Student: The target is FliS, a flagellar secretion chaperone from Bacillota. Its sequence, possibly one domain of the protein, is: MVQSGANAYMNNSVSTASPQELTLMLYNGAIKFANQGLVELDNKNIEKVNNNLMRVQDIISEFRITLNRDVPIAKEMDKLYEYMIWRLTEANMSKDKAMVEEVIEMLRELRDTWKEAMKLAKTGNKPASGE

The starting nanobody is: QVQLVESGGGLVQAGGSLRLSCAASGFIFRRNFRWWYRQAPGKEREWVAAIFPSGKSTWYADSVKGRFTISRDNAKNTVYLQMNSLKPEDTAVYYCNVFYMTPDNGADSYWGQGTQVTVSA

Modelled complex:
Amino acid sequence: MVQSGANAYMNNSVSTASPQELTLMLYNGAIKFANQGLVELDNKNIEKVNNNLMRVQDIISEFRITLNRDVPIAKEMDKLYEYMIWRLTEANMSKDKAMVEEVIEMLRELRDTWKEAMKLAKTGNKPASGE
Amino acid sequence: QVQLVESGGGLVQAGGSLRLSCAASGFIFRRNFRWWYRQAPGKEREWVAAIFPSGKSTWYADSVKGRFTISRDNAKNTVYLQMNSLKPEDTAVYYCNVFYMTPDNGADSYWGQGTQVTVSA
């Protein structure tokens, strides 16, 4: 089976990572592919732009599939992922760097939030009020 | 216990402006997302706007894009919704929400009590 961008990245990058570490690697992979998409926009390589942005979309689609639907805010998280996928489709159609940059910033904030949650879970600490 | 208190609602004529505030107090995870929703009578709650933890990224429903601006002041744990060019269709109870991601691929969230916005023709 020819892998999507998400699947190819996972197969090459991980062998023993925890589920939480895999999620972090997926965020980093999505950011990498989106930045590569920006580079290929500058190079005017339409095929490589499409391939890189589709890999980002594949990773975000994986987040939607694995989302824990029992938590109260799951619908809102899913809509955010749907927006990001839609925005990348528009960026790919219009070749608009600003739309890709918007999604990169969202991905960076999501990754950094995940990273902090992993750190707090490792120490057994609960989120601190007002920190 | 986390508490969210919305304020700034009221009655305004079409074309007018209002600024909503949502102050958070209590135990809040530092990297949190703030969203605004609204619910008109007899309708389902609909999402309006979102702002990411740093305040750099924002996201709007199509129906309010260009008219509403979400912002945050992290030092005050407060999020704002500046609503311009208001229309009767904007009449609703506006709710703020805070949420943050958890390691189980989910989120914890809290809702405010809401503030009424009424836009007269």
């Amino acid at each position: 089976m020819v892998q999507s961008g998400a699947n190819a990245y996972m197969n090459n990058s991980v062998s023993t990572a925890s589920p939480q570490e895999l999620t972090l690697m997926l965020y980093n992979g999505a950011i990498k592919f989106a930045n590569q998409g920006l580079v290929e926009l500058d190079n005017k390589n339409i095929e490589k732009v499409n391939n890189n942005l589709m890999r980002v979309q594949d990773i975000i689609s994986e987040f939607r599939i694995t989302l824990n639907r029992d938590v109260p805010i799951a619908k809102e998280m899913d809509k955010l992922y749907e927006y990001m996928i839609w925005r990348l489709t528009e960026a790919n159609m219009s070749k608009d760097k600003a739309m890709v940059e918007e999604v990169i910033e969202m991905l960076r904030e999501l990754r950094d939030t995940w990273k902090e949650a992993m750190k707090l879970a490792k120490t057994g600490n609960k989120p601190a009020s007002g920190e | 216990q986390v508490q969210l208190v919305e304020s700034g609602g009221g009655l305004v004529q079409a074309g007018g402006s209002l600024r909503l505030s949502c102050a958070a107090s209590g135990f809040i995870f530092r990297r949190n997302f703030r969203w605004w929703y609204r619910q008109a009578p007899g309708k389902e709650r609909e999402w309006v706007a979102a702002i990411f933890p740093s305040g750099k990224s924002t996201w709007y429903a199509d129906s309010v894009k260009g008219r509403f601006t979400i912002s945050r002041d992290n030092a005050k744990n407060t999020v704002y919704l500046q609503m311009n060019s208001l229309k009767p269709e904007d009449t609703a109870v506006y709710y703020c929400n805070v949420f943050y991601m958890t390691p189980d691929n989910g989120a914890d969230s809290y809702w405010g009590q809401g503030t009424q916005v009424t836009v007269s023709a």

Where is the site?

Tutor: Mostly on helices, where target residues such as Leu80, Met106, Leu110 and Trp114 lie among the acidic Glu76, Glu109 and Glu116. Numbering runs sequentially along each chain, without an antibody scheme. Every structure and outcome here is computed, with nothing measured. Each variant is compared with the template, the best design so far, and all swaps are in the nanobody.

Student: What does p.Ser54Arg do? In CDR2, Ser54 hydrogen-bonds to target Glu109 through both side chain and backbone.

Tutor: It ranks worse. No reliable binding pose emerges, so the new contacts are unknown. Arginine complements the charge, but may be too long to replace serine's short-range bond.

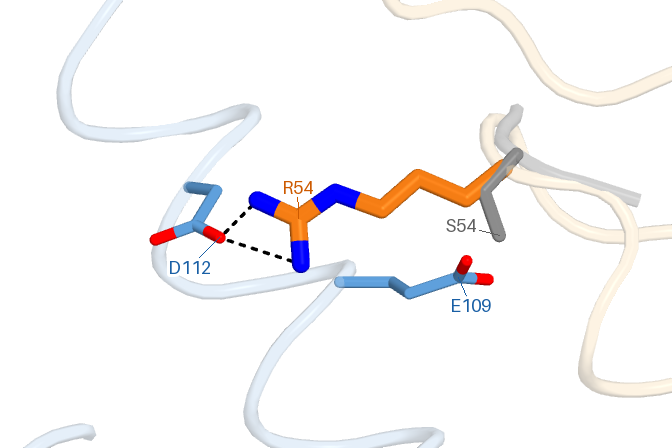
The p.Ser54Arg swap near Glu109 and Asp112, with the old side chain gray, the new one orange and target residues blue. The close-ups each come from a single predicted structure, whose polar contacts are dashed; the description keeps to bonds found in a majority of the models.

Student: And p.Pro103Ile in CDR3, where proline rests against target Ala117 and Ala121?

Tutor: This ranks better and becomes the template. Isoleucine keeps those contacts and adds target Trp114 and Met118, probably because a branched side chain covers more of this nonpolar patch.

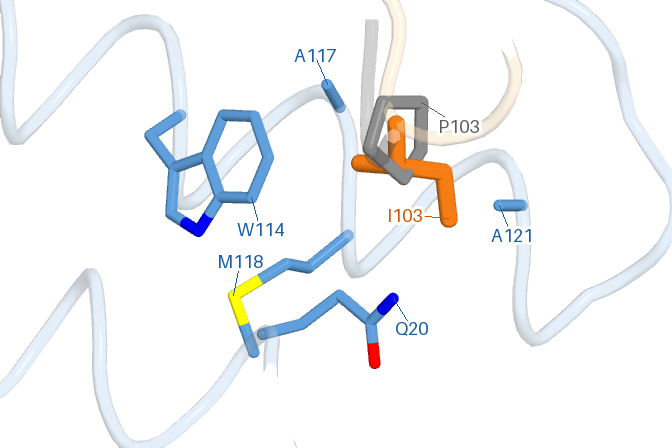
The p.Pro103Ile swap with target Gln20, Trp114, Ala117, Met118 and Ala121.

Student: Nearby, Asn105 now just grazes target Asn68 and Val71. What about p.Asn105Arg?

Tutor: The variant ranks worse, and its placement is uncertain. The asparagine's faint contacts offer no clear explanation.

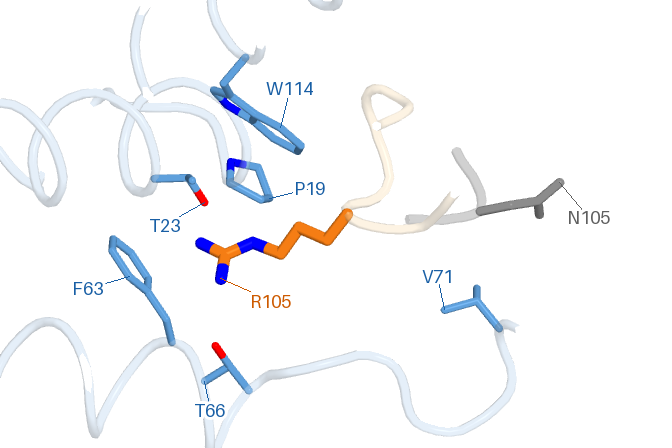
The p.Asn105Arg variant laid onto the template's pose, with target Thr66, Val71, Trp114 and neighbors.

Student: Phe52 in CDR2 lies against target Leu80, Met106 and Glu109. How does p.Phe52Tyr fare?

Tutor: It is predicted to be very damaging, leaving no trustworthy pose. Tyrosine adds only a hydroxyl, but burying that group among nonpolar side chains without a hydrogen-bond partner could be costly.

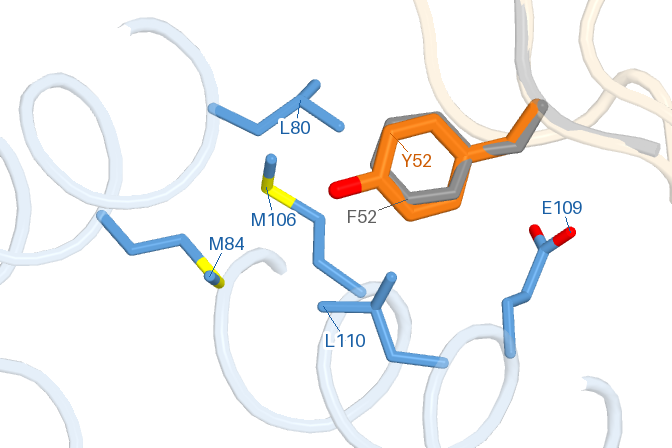
The p.Phe52Tyr swap among target Leu80, Met84, Met106, Glu109 and Leu110.

Student: Suppose p.Phe27Leu comes with p.Ser54Asp. Phe27 in CDR1 brushes target Ala128, and Ser54 bonds to target Glu109.

Tutor: Together they rank far worse, with no dependable pose. Aspartate would put a negative charge beside the glutamate, a plausible cause, though the two swaps cannot be separated.

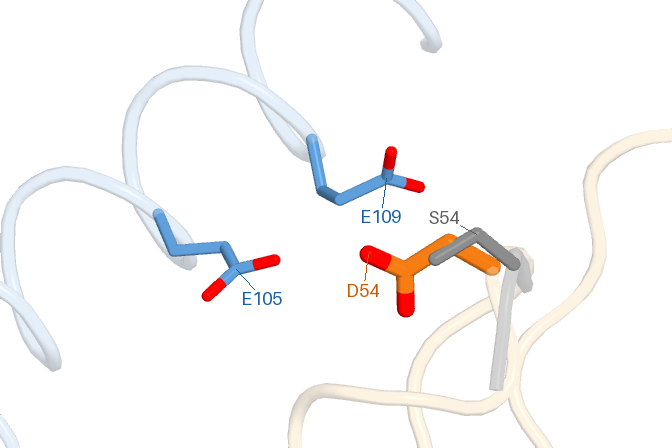
The p.Ser54Asp swap beside target Glu105 and Glu109.

Student: What if p.Ser54Leu alone replaces that partner of target Glu109?

Tutor: It ranks worse, and the complex cannot be modelled with confidence. Leucine's side chain cannot hydrogen-bond, so this fits a preference for a small polar group there.

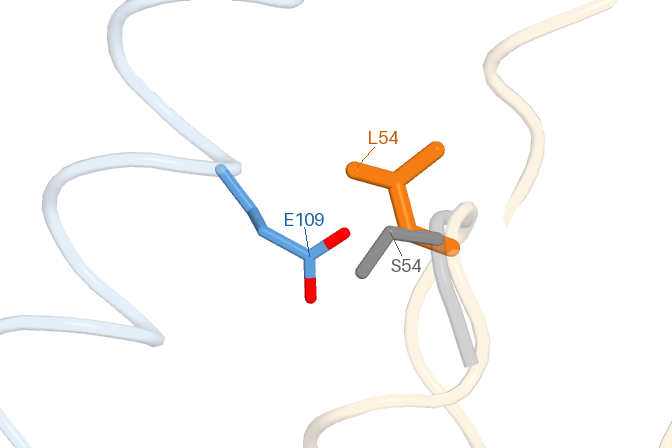
The p.Ser54Leu swap next to target Glu109.

Student: Take p.Phe29Ile with p.Pro53Ala. Phe29 in CDR1 leans on target Pro127, while Pro53 in CDR2 skims target Glu109 and Thr113.

Tutor: The pair is predicted to be damaging, and its pose is unresolved. Losing proline might loosen the loop carrying Phe52 and Ser54, but either swap could be responsible.

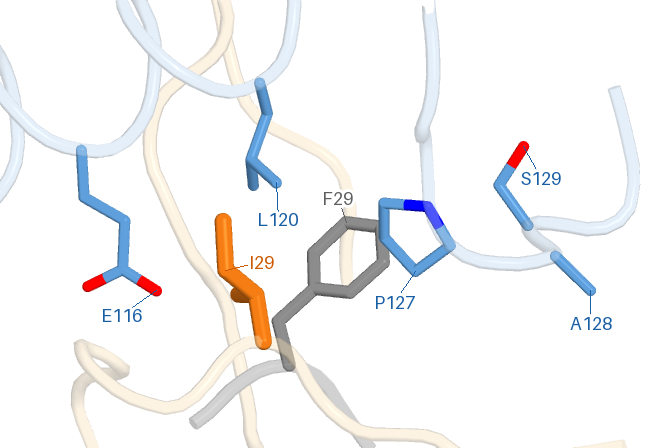
The p.Phe29Ile swap near target Glu116, Leu120 and Pro127.

Student: How about p.Thr58Arg with p.Met101Ser? Thr58 in CDR2 lightly touches target Glu102 and Met106; Met101 in CDR3 sits against target Thr113 and Trp114.

Tutor: That combination ranks worse. Arg58 stays just as peripheral, and Ser101 keeps Trp114 but loses Thr113. Elsewhere, nanobody Phe29 gains target Ala117, while nanobody Ala107 loses target Ile73. Shortening methionine may leave a gap, although neither swap is isolated.

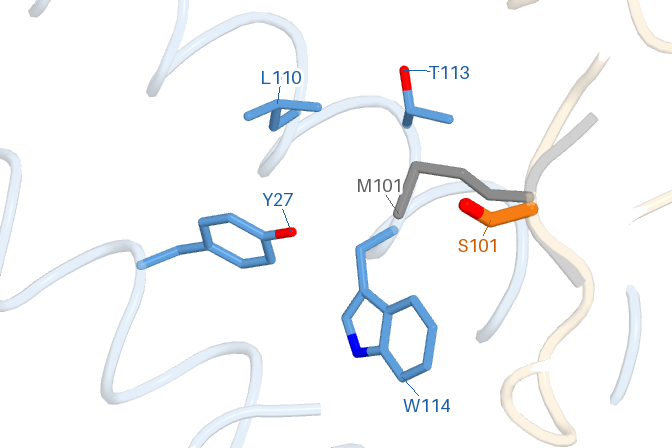
The p.Met101Ser swap with target Tyr27, Leu110, Thr113 and Trp114.

Student: Now p.Phe29Thr with p.Ser57Ala. Phe29 contacts target Pro127, and Ser57 in CDR2 grazes target Glu105, Met106 and Glu109.

Tutor: This pair is predicted to be advantageous, and both swaps enter the template. Thr29 settles against target Leu120, while Ala57 keeps the same faint contacts. Nanobody Arg31 trades its salt bridge with target Glu116 for one with Glu109, and gains a backbone hydrogen bond to Glu116. That rearrangement may explain the gain, but this variant cannot credit either swap.

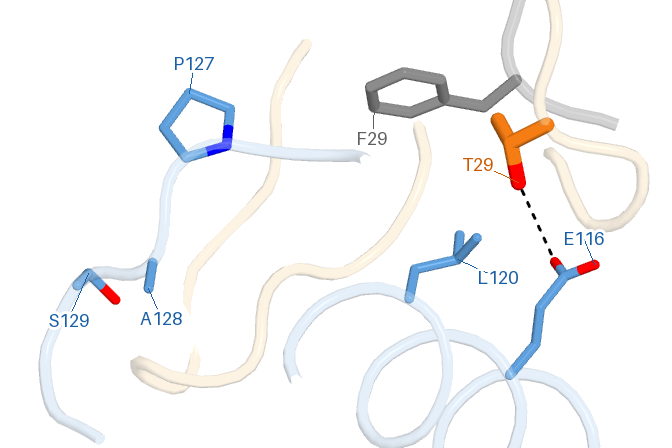
The p.Phe29Thr swap with target Glu116, Leu120, Pro127 and neighbors.

Student: Phe33 in CDR1 covers target Leu110 and Thr113. What happens with p.Phe33Gln?

Tutor: It ranks far worse, without a credible pose. A flexible, polar amide is probably a poor substitute for a ring that shields leucine from water.

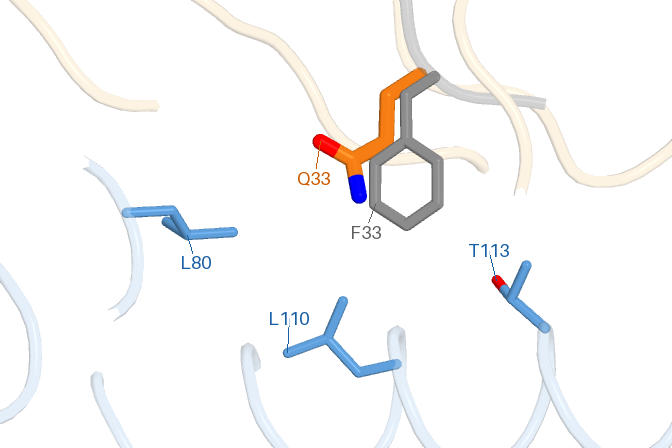
The p.Phe33Gln swap facing target Leu80, Leu110 and Thr113.

Student: And p.Lys56Tyr with p.Ala107Ile? Lys56 in CDR2 lies along target Glu105, and Ala107 in CDR3 just reaches target Val71 and Ile73.

Tutor: The predicted damage is large, and the pose is uncertain. Tyrosine removes a positive charge near a glutamate, while isoleucine may crowd the target's loop. Either or both could matter.

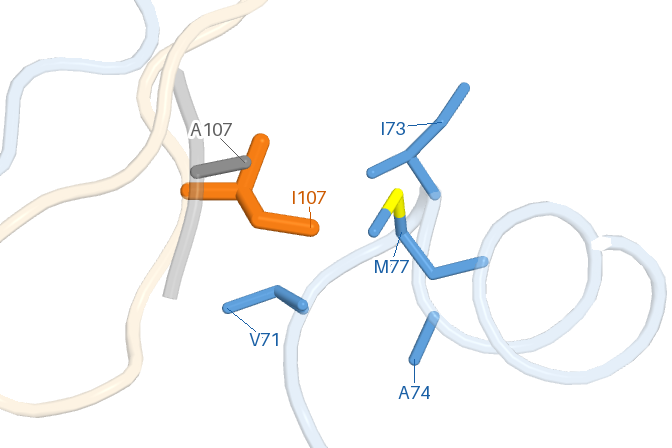
The p.Ala107Ile swap beside target Val71, Ile73, Ala74 and Met77.

Student: What does p.Asn105Arg do on the present template, where Asn105 brushes target Thr66, Leu67, Asn68 and Trp114?

Tutor: Here it ranks better and is carried forward. Arg105 only skims target Val71, and nanobody Arg30 picks up target Glu131. These contacts hardly explain the gain. The same swap ranks worse before Thr29 and Ala57 arrive, so its effect appears to depend on the background.

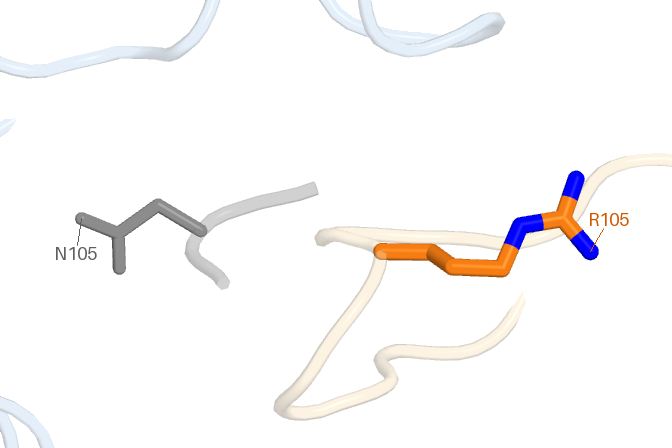
The p.Asn105Arg swap, with the old binder laid onto the new pose and no target residue close enough to draw.

Student: Then what about p.Ser54Arg on this background? Ser54 still has its hydrogen bonds to target Glu109.

Tutor: It ranks far worse. Arg54 keeps the backbone bond and forms salt bridges with target Glu105, Glu109 and Asp112. However, nanobody Arg31 loses its hydrogen bonds to target Thr113 and the Glu109 backbone, and nanobody Thr29 leaves target Leu120. The bulky newcomer seems to disturb CDR1, costing more than its salt bridges repay.

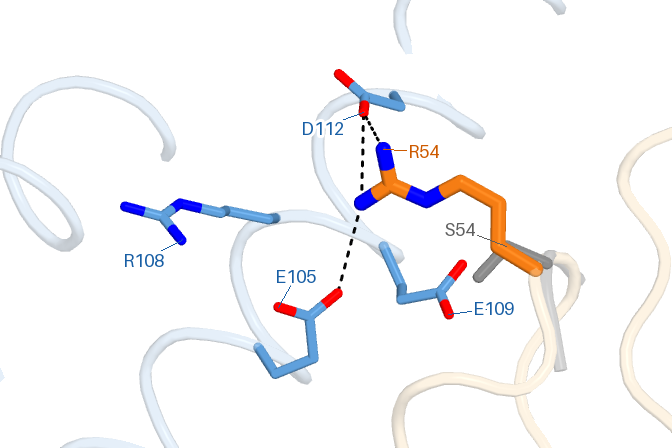
The p.Ser54Arg swap with target Glu105, Arg108, Glu109 and Asp112.

Student: Consider p.Arg31Leu in CDR1. Arg31 forms a salt bridge with target Glu109, hydrogen-bonds to that residue's backbone and to Thr113, and lies along Asp112 and Glu116. Its own backbone bonds to Glu116.

Tutor: The swap is predicted to be strongly damaging. Leucine keeps the packing and the bond to Glu116, but loses the side-chain polar links, and nanobody Arg30 loses target Glu131. Packing alone appears insufficient on this acidic stretch.

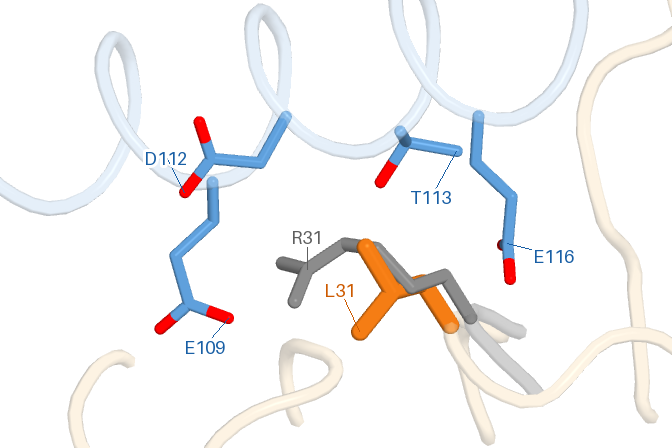
The p.Arg31Leu swap against target Glu109, Asp112, Thr113 and Glu116.

Student: Ala107 makes only glancing contact with target Val71, Pro72 and Ile73. How does p.Ala107Gly compare?

Tutor: It ranks better and joins the template. Glycine still grazes Pro72 and Ile73. Nanobody Trp35 gains target Lys79, Met101 gains target Met77, and Phe99 shifts from Met77 to target Glu76, against which nanobody Tyr37 no longer packs. A smaller, more flexible residue may let CDR3 settle differently.

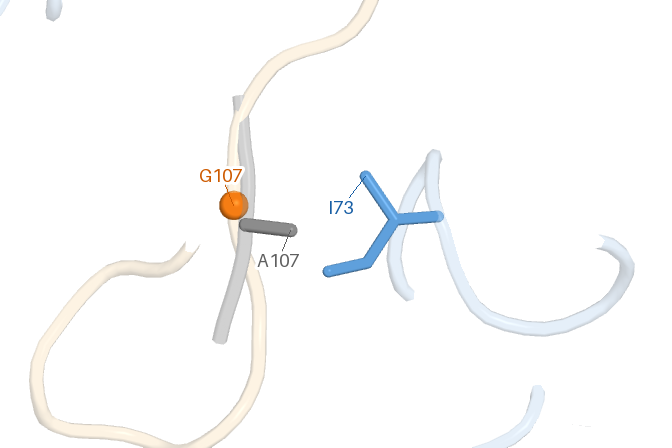
The p.Ala107Gly swap next to target Ile73.

Student: What of p.Ala57Ser, restoring the original residue where alanine skims target Glu105 and Glu109?

Tutor: It is predicted to be tolerated, ranking about the same, so the template keeps alanine. Serine adds only a faint touch on target Met106. This suggests Thr29 matters more in the earlier pair, though the background now differs.

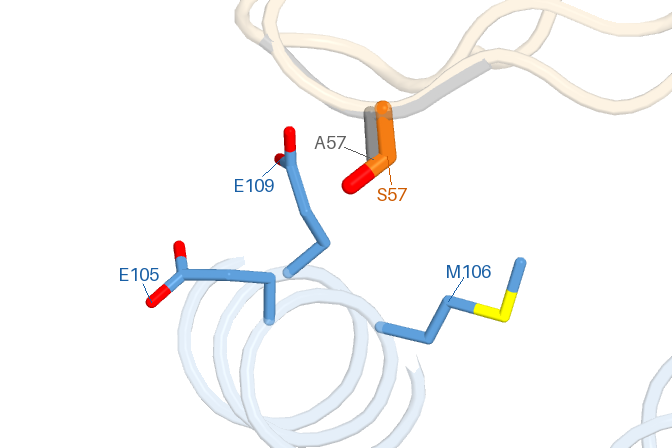
The p.Ala57Ser swap near target Glu105, Met106 and Glu109.

Student: And p.Ile103Thr? Ile103 now meets target Gln20, Trp114, Ala117, Met118 and Ala121.

Tutor: The ranking is essentially unchanged, and isoleucine stays. Threonine keeps all but Ala121, and nanobody Lys56 gains target Glu105. Both side chains branch close to the backbone, so shape may count for more here than a fully nonpolar surface.

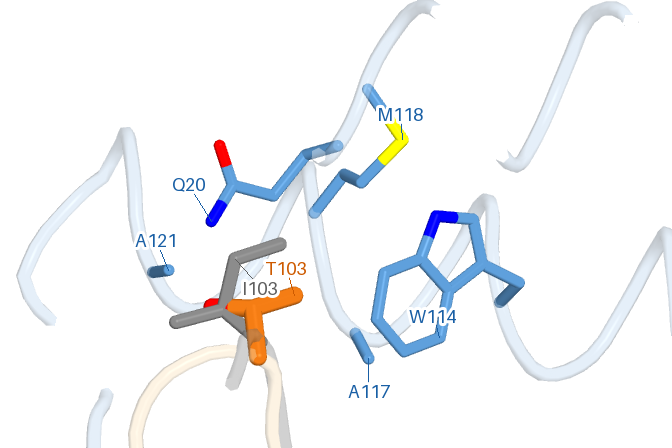
The p.Ile103Thr swap with target Gln20, Trp114, Ala117, Met118 and Ala121.

Student: What about p.Arg31Gln, given arginine's network with target Glu109, Asp112, Thr113 and Glu116?

Tutor: That ranks worse. Glutamine rests against Thr113 and Glu116 without the salt bridge or hydrogen bonds, although nanobody Lys56 gains target Glu105. With the leucine result, this suggests the position needs arginine's reach and charge.

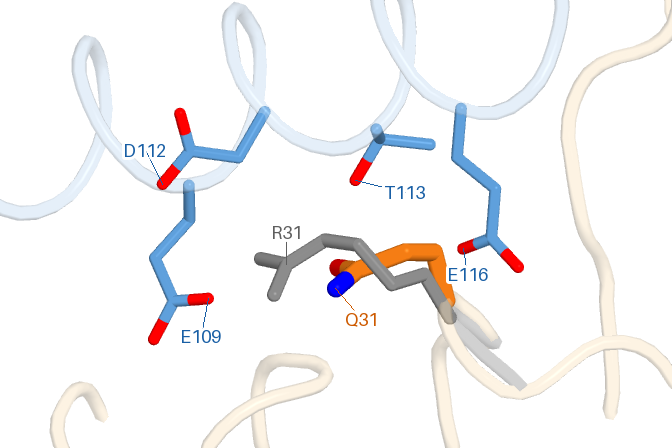
The p.Arg31Gln swap facing target Glu109, Asp112, Thr113 and Glu116.

Student: Which design is best overall?

Tutor: The template carrying p.Phe29Thr, p.Ser57Ala, p.Pro103Ile, p.Asn105Arg and p.Ala107Gly. It ranks far better than the start, and its interface is predicted with confidence.

Its sequence is: QVQLVESGGGLVQAGGSLRLSCAASGFITRRNFRWWYRQAPGKEREWVAAIFPSGKATWYADSVKGRFTISRDNAKNTVYLQMNSLKPEDTAVYYCNVFYMTIDRGGDSYWGQGTQVTVSA

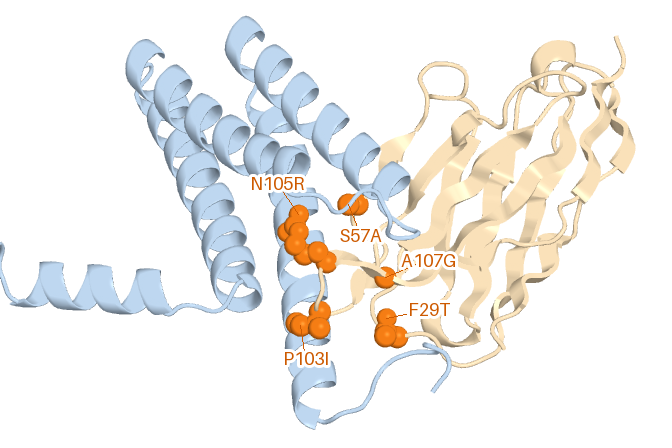
The whole final complex, with the target pale blue, the nanobody pale orange and side chains that differ from the start as orange spheres.

Student: So what does this target want from a binder?

Tutor: The predictions favor Arg31 and a small, polar Ser54 converging on target Glu109, with phenylalanines at nanobody positions 33 and 52 covering target Leu110, Leu80 and Met106. In CDR3, they favor a branched residue at 103 against the target's Trp114 patch, and glycine at 107. Thr29 appears to suit the edge by target Leu120, position 57 accepts alanine or serine, and Arg105 helps only in context.

Nanobody Met101 also lies against target Trp114, though its swap is never isolated. Nanobody Trp35, Tyr37, Trp59 and Phe99 meet the target helix running from Glu76 to Tyr83, but go unvaried.

The predictions argue against adding polar groups at nanobody positions 33 and 52, removing the charge at 31, or adding bulk at 54, even when that bulk brings new salt bridges.